# Minibinder design against an IS200/IS605 family transposase

The target is an IS200/IS605 family transposase from a Gemmatimonadota bacterium.

Target sequence: MAAHSFVWIRVHCIWTTYRRQPWLDTDWRHQLYRCLSGIARRKGALLLCAGGVQDHIHLYLSLPPDRSIASLVNALKANSCRWIHATFPRRRLSAWQTGYAAFSVSKRSEQRLMSYILNQEAHHRREELQREMERFLDRHGLRPGASPGVLAASPRA

Starting binder: MKVVVQGDDSVTAENKAALIQDAMDAPEAIADGDPEIEEALRQLQAKKEAIQNGEIINHIEIHT

The two are predicted to dock like this:
Amino acid sequence: MAAHSFVWIRVHCIWTTYRRQPWLDTDWRHQLYRCLSGIARRKGALLLCAGGVQDHIHLYLSLPPDRSIASLVNALKANSCRWIHATFPRRRLSAWQTGYAAFSVSKRSEQRLMSYILNQEAHHRREELQREMERFLDRHGLRPGASPGVLAASPRA
Amino acid sequence: MKVVVQGDDSVTAENKAALIQDAMDAPEAIADGDPEIEEALRQLQAKKEAIQNGEIINHIEIHT
């Protein structure tokens, strides 16, 4: 009876590339987000915002009352993978990892969530550098306590 | 509050733990004294630690 219900169902979804391979490049993510938005709409859902880094994606979705998140995630992954391969022949080995995380979203957390999703690249860059510096310091017995994001570790090269 | 984390045997323990940590870091997991969110966070942390200690966990579902 979905057509006769008034529902507000919001979900934050996260999933990764296959084996966290870093193929989700910034130069075409916007095209992917448009593709995902179209798939969601054809399934009766709405993609309210999207963000990500090279190895995972965050989606904020509005669900219809008669569709499970599992079903929607499967459709989004399968159809977007097909679209990637058709649109970018050099990316035919790009694939999503099985699995996802999903959360119900309250109205009070919506704005913070959208900001968090839209700033994913900056957020994970800071965390990656901090973790690399912590591993370096640990290996050399130099852990002086908190050095919160001020010390930059070199990228793994 | 409802949280689902889904994986399978092809996902490494490290990647499962990272996915759970991403869930716990998200803004909707800010408890601000809410006991339902605090309980959900406690359960997620316990599952993350179990995975890091070698347990095979492929599905987590929390309803509070």
């Amino acid at each position: 009876m979905a057509a006769h219900s008034f529902v507000w169902i919001r979900v934050h979804c996260i999933w990764t590339t296959y084996r966290r391979q870093p193929w989700l490049d910034t130069d075409w993510r916007h095209q992917l987000y448009r593709c995902l938005s179209g798939i969601a709409r054809r399934k009766g859902a709405l993609l309210l915002c999207a963000g990500g880094v090279q190895d995972h994606i965050h989606l904020y979705l509005s669900l219809p009352p008669d569709r499970s998140i599992a079903s929607l995630v499967n459709a989004l992954k399968a159809n977007s993978c097909r679209w990637i391969h058709a649109t970018f022949p050099r990316r035919r080995l790009s694939a999503w990892q099985t699995g996802y995380a999903a959360f119900s979203v309250s109205k009070r957390s919506e704005q913070r969530l959208m900001s968090y999703i839209l700033n994913q690249e900056a957020h994970h860059r800071r965390e990656e550098l901090q973790r690399e510096m912590e591993r370096f310091l640990d290996r050399h017995g130099l852990r002086p306590g908190a050095s919160p994001g001020v010390l930059a570790a070199s990228p793994r090269a | 509050m409802k949280v689902v984390v889904q994986g399978d045997d092809s996902v490494t323990a490290e990647n499962k733990a990272a996915l759970i940590q991403d869930a716990m870091d998200a803004p909707e997991a800010i408890a601000d004294g809410d006991p339902e969110i605090e309980e959900a966070l406690r359960q997620l942390q316990a599952k993350k630690e179990a995975i890091q200690n070698g347990e095979i966990i492929n599905h987590i579902e929390i309803h509070t």

All structures and changes in binding described here are computed predictions, not measurements.

## 1. G7M

Binder Gly7, in the loop after the first strand, only grazes target Gly99. Methionine here is predicted to boost binding greatly, and the candidate becomes the incumbent.

Met7 also just skims Gly99, so its own contacts do not explain the gain. Elsewhere, binder Ala18 meets target Arg20 and binder Asp22 forms a salt bridge with it, while binder Leu19 leaves target Ile14. Replacing a flexible glycine may steady the loop and reseat the first helix.

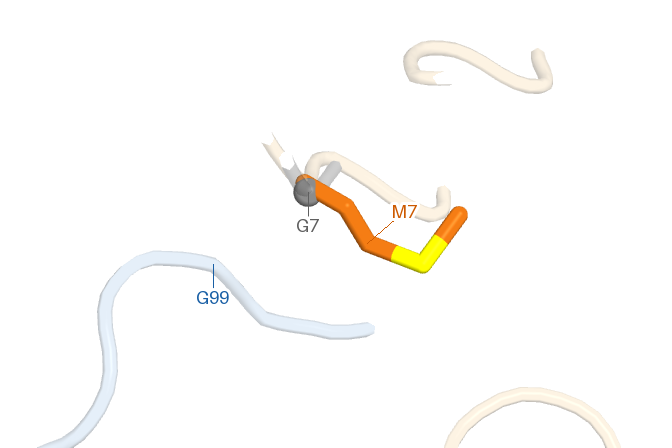
G7M beside target Gly99, with the old side chain in gray, the new one in orange and target residues in blue. Here and below, any dashes link polar atoms that lie close in one sampled model; the text follows the consensus of the predictions, so the two can differ.

## 2. V11I

Binder Val11, in the same loop, rests against target Gln97. Isoleucine leaves predicted binding about the same, so the incumbent stays.

Ile11 keeps that contact, while binder Leu19 loses target Ala101 and binder Ile30 loses target Arg112. The site seems to accommodate an extra carbon without rewarding it.

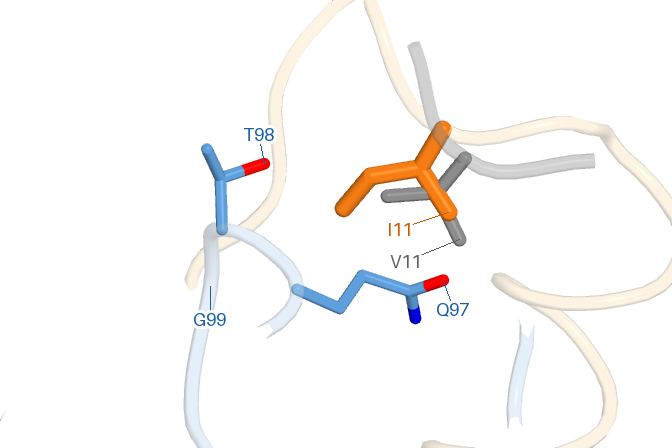
V11I with target Gln97, Thr98 and Gly99.

## 3. V5A

Binder Val5 sits in the strand that pairs with the target's sheet, its side chain against target Ala101. The alanine candidate is a far poorer predicted binder and is dropped.

It has no reliable modelled pose, so its contacts are unknown. Alanine offers less nonpolar surface and favors strands less than valine does, and either could weaken the pairing.

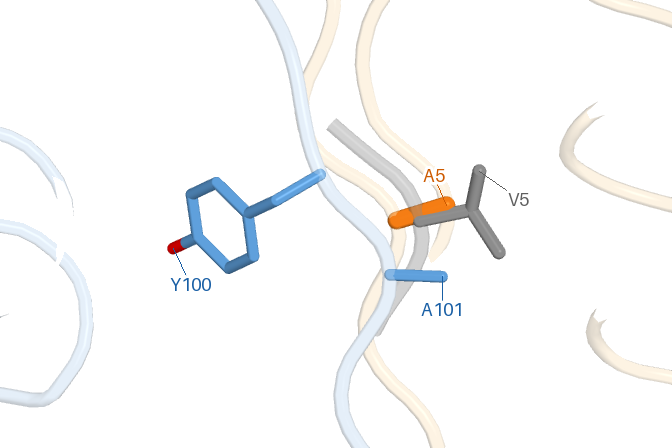
V5A with target Tyr100 and Ala101.

## 4. A23D

In the binder's first helix, Ala23 lies against target Phe103. Aspartate is predicted to diminish binding sharply and is not kept.

The candidate cannot be placed on the target with confidence. A plausible reason is the cost of taking a charged group out of water and pressing it against a nonpolar ring.

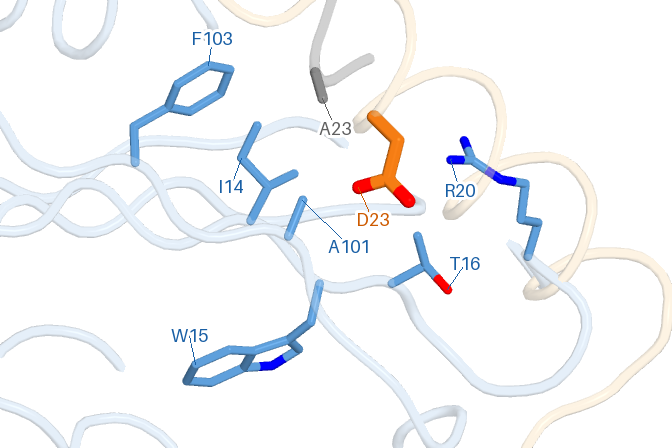
A23D laid onto the incumbent's pose, with target residues including Ile14, Ala101 and Phe103.

## 5. A23P

This substitution puts proline in place of the same binder alanine, which touches target Phe103. The result is a much poorer predicted binder, and Ala23 stays.

Again the pose is uncertain. Proline lacks a backbone NH and tends to kink helices, so it probably distorts this part of the binding face. The position appears to need a residue that is both nonpolar and comfortable in a helix.

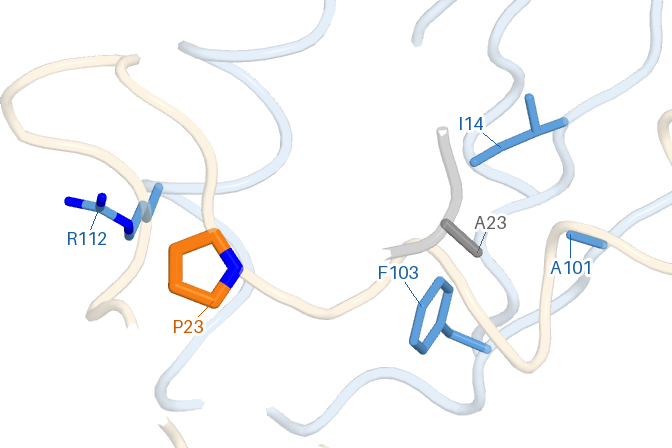
A23P laid onto the incumbent's pose, with target Ile14, Ala101, Phe103 and Arg112.

## 6. L19I

Binder Leu19 reaches from the first helix to target Tyr100 and Ala101. Its isomer isoleucine is predicted to diminish binding severely, so leucine remains.

No trustworthy pose emerges. Isoleucine branches closer to the backbone, which suits a helix less well and may spoil the fit against the target's strand. Matching size and hydrophobicity is apparently not enough.

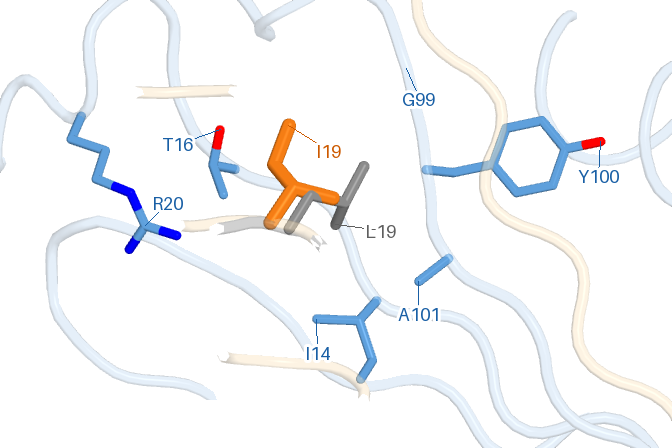
L19I among target residues including Ile14, Tyr100 and Ala101.

## 7. V11P

Proline replaces binder Val11, the loop residue leaning on target Gln97. This candidate is a far poorer predicted binder and is set aside.

Pro11 still touches Gln97, but binder Asp8 and Ser10 lose their hydrogen bonds to target Thr98. Since isoleucine is tolerated here, the likely problem is proline's constrained backbone reshaping the loop.

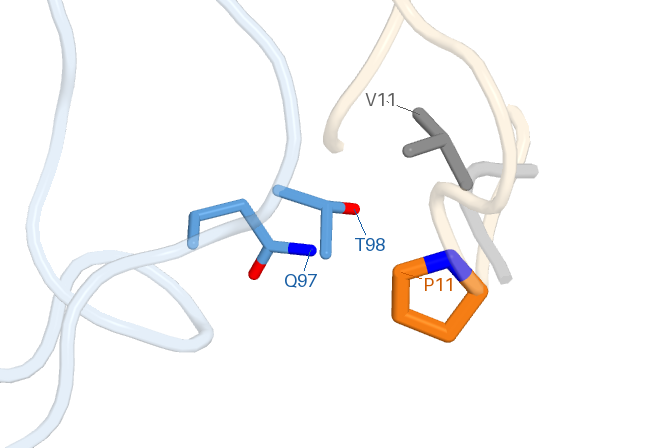
V11P with target Gln97 and Thr98.

## 8. N15W

Binder Asn15, early in the first helix, contacts target Arg20. Tryptophan is predicted to diminish binding substantially, and the incumbent holds.

Trp15 lies against both Arg19 and Arg20 of the target, but its neighbors rearrange. Binder Val11 trades target Gln97 for Thr98, binder Leu19 trades target Ala101 for Gly99, and binder Asp8 loses its hydrogen bond to Thr98. The large ring may be too bulky to let the helix sit well beside this polar loop.

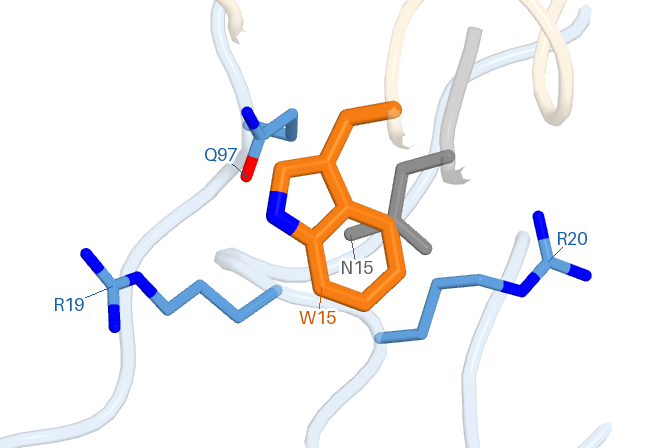
N15W with target Arg19, Arg20 and Gln97.

## 9. K2Q

Near the start of the binder's first strand, Lys2 hydrogen-bonds through its backbone to target Ser104. With glutamine, predicted binding is essentially unchanged, and lysine is retained.

The pose shifts, yet Gln2 preserves the bonding to Ser104. This suggests that the position contributes through its main chain and has little use for the positive charge.

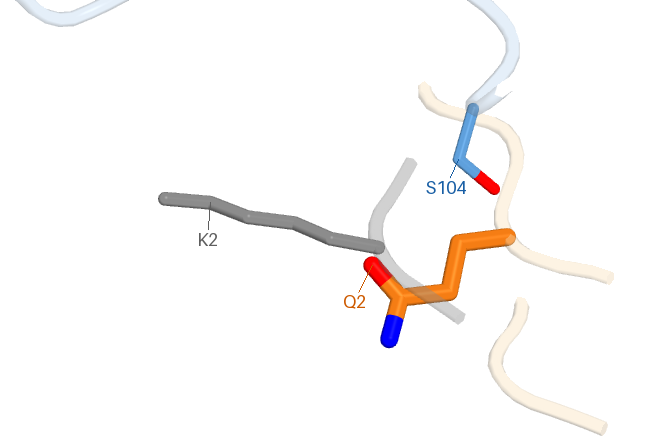
K2Q beside target Ser104.

## 10. N15E

Glutamate takes the place of binder Asn15, next to target Arg20. The candidate is neither a better nor a poorer predicted binder to any clear degree, so Asn15 stays.

Glu15 lies along target Arg19, forms a salt bridge with it and hydrogen-bonds to target Gln97. Meanwhile, binder Val11 moves from Gln97 to Thr98, and binder Asp8 and Ser10 lose their hydrogen bonds to Thr98. The acid suits this arginine-rich loop, but its gains may merely offset the losses. The same bonds disappear with V11P, so their loss alone probably does not explain that result.

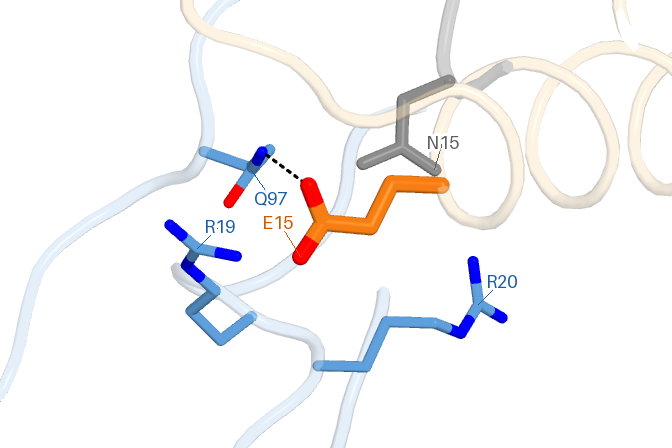
N15E with target Arg19, Arg20 and Gln97.

## 11. E28S

Binder Glu28, late in the first helix, hydrogen-bonds to target His12 and presses against both His12 and Phe103. Serine makes a far better predicted binder. This candidate, carrying G7M/E28S, is the new incumbent.

Ser28 has no persistent contact with the target, but the helix settles differently. Binder Asp22 gains target His56, binder Ala26 moves from target Phe103 to Tyr116, and binder Pro27 gains Phe103 while leaving target Arg112. Binder Leu19 loses target Ala101. The long, charged glutamate may have been holding the helix out of a better fit on this largely nonpolar surface, despite its hydrogen bond.

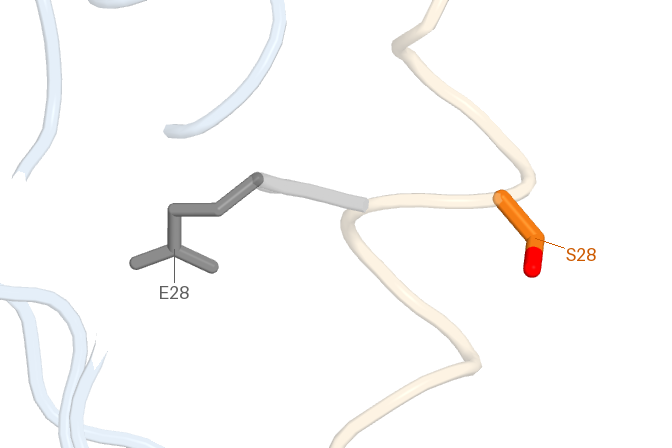
E28S with the previous binder laid onto the new pose, where no target residue is near enough to be drawn.

## 12. S10E

In the new incumbent, binder loop residue Ser10 only brushes target Thr98. Glutamate makes little difference to predicted binding and is not adopted.

Glu10 is just as peripheral, probably leaving its charge in solvent. Farther away, binder Leu19 regains target Ala101, while binder Ala23 and Leu44 lose target Phe103.

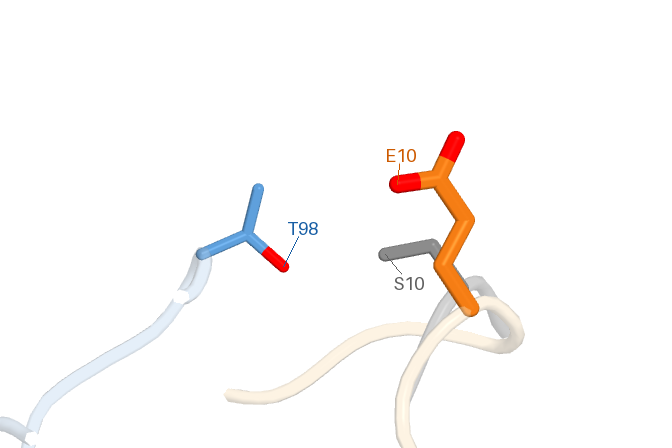
S10E beside target Thr98.

## 13. A29L

Binder Ala29, toward the end of the first helix, sits against Tyr116 on a target helix. Leucine is predicted to diminish binding, so alanine stays.

Leu29 keeps the Tyr116 contact, and binder Asp32 gains a salt bridge with target Arg112. Binder Leu19 regains target Ala101, and binder Ala23 and Leu44 lose target Phe103. Those last shifts also accompany the neutral S10E, so the contacts do not clearly explain the decline. Leucine may simply be too large for a close fit.

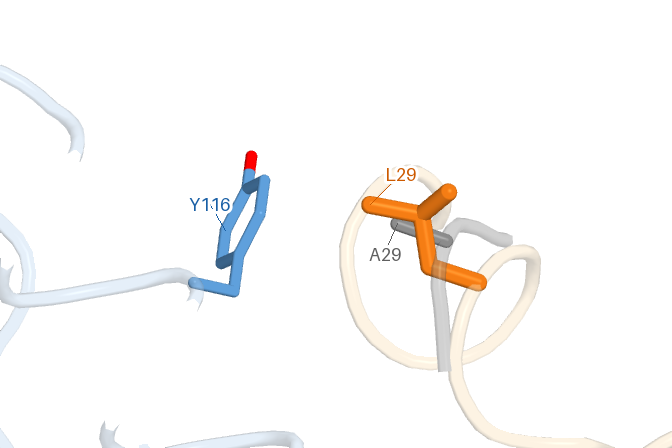
A29L beside target Tyr116.

## 14. A18L

From the first helix, binder Ala18 touches target Arg20. The leucine candidate is a comparable predicted binder and does not displace the incumbent.

Leu18 also meets Arg20, and binder Asp32 comes into contact with target Arg112. The flexible arginine can probably make room for leucine while offering little extra nonpolar surface to cover.

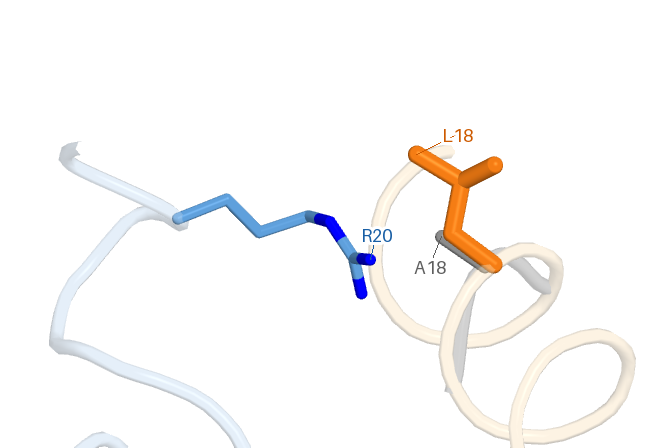
A18L beside target Arg20.

## 15. Q6N

Binder Gln6, in the first strand, shares a backbone hydrogen bond with target Tyr100 and rests against that residue. Shortening it to asparagine leaves predicted binding roughly level, and glutamine is kept.

Asn6 retains both interactions. As at position 2, the backbone pairing seems to matter more than the exact polar side chain.

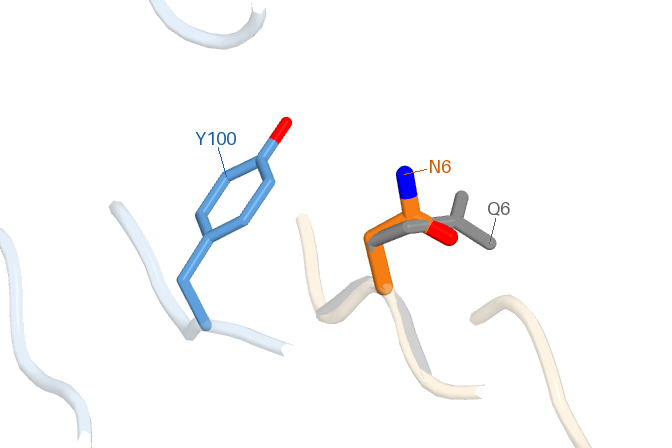
Q6N beside target Tyr100.

## 16. A26V

Binder Ala26, in the first helix, contacts target Tyr116. Valine brings no appreciable change in predicted binding, and the incumbent stands.

Val26 reaches target His12 and Leu113 as well as Tyr116. The added contact may be offset by valine's weaker preference for helices.

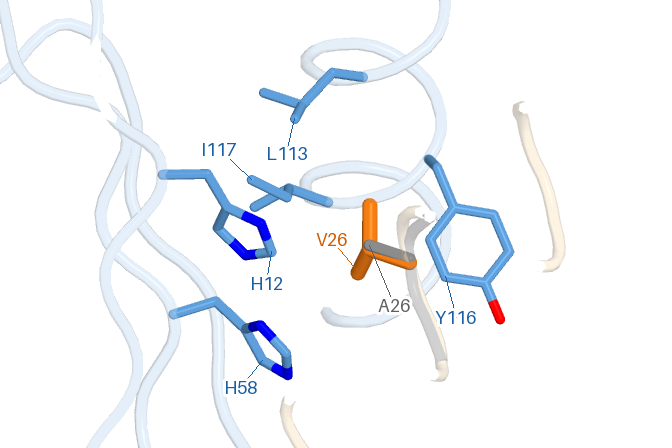
A26V with target His12, His58, Leu113, Tyr116 and Ile117.

## Final design

The best design carries G7M/E28S. It is a far better predicted binder than the starting design, and its interface is modelled with confidence.

Final binder: MKVVVQMDDSVTAENKAALIQDAMDAPSAIADGDPEIEEALRQLQAKKEAIQNGEIINHIEIHT

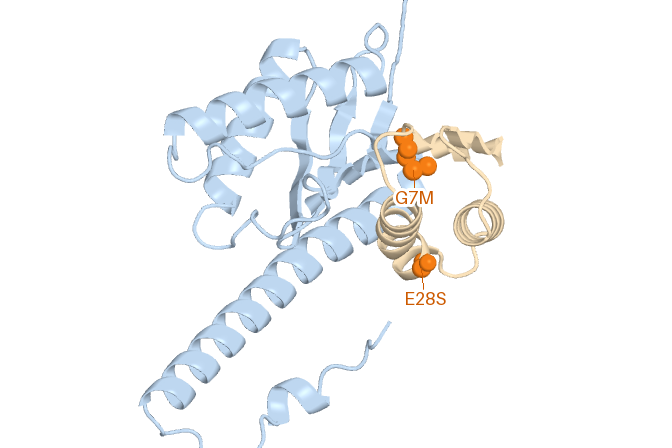
The final complex, with the target in pale blue, the binder in pale orange and the side chains changed by G7M/E28S as orange spheres.

## What the target wants from a binder

The predictions favor a strand paired with the target's sheet, with binder Lys2, Val4 and Gln6 bonding through their backbones to target Ser104, Ala102 and Tyr100. Positions 2 and 6 accept the other polar side chains tried, whereas position 5 prefers valine to alanine against target Ala101.

Beside that strand, they favor a helix with a closely fitted nonpolar face. This means leucine at 19 against target Ile14 and Tyr100, alanine at 23 against Phe103, and small residues at 26 and 29 against Tyr116, with valine tolerated at 26. Binder Met1, Val3, Pro27 and Leu44 also surround Phe103, and Ile30 meets target Arg112 and Leu113, though these positions are untested.

At the polar edge, binder Asp22 pairs with target Arg20, position 15 accepts asparagine or glutamate, and position 18 accepts alanine or leucine. Position 11 takes valine or isoleucine against target Gln97.

The large predicted gains come from methionine over glycine at 7 and serine over glutamate at 28. Neither new residue makes much contact, so both probably act through the binder's shape and seating. The predictions argue against proline at 11 or 23, aspartate at 23, isoleucine at 19, tryptophan at 15 and leucine at 29.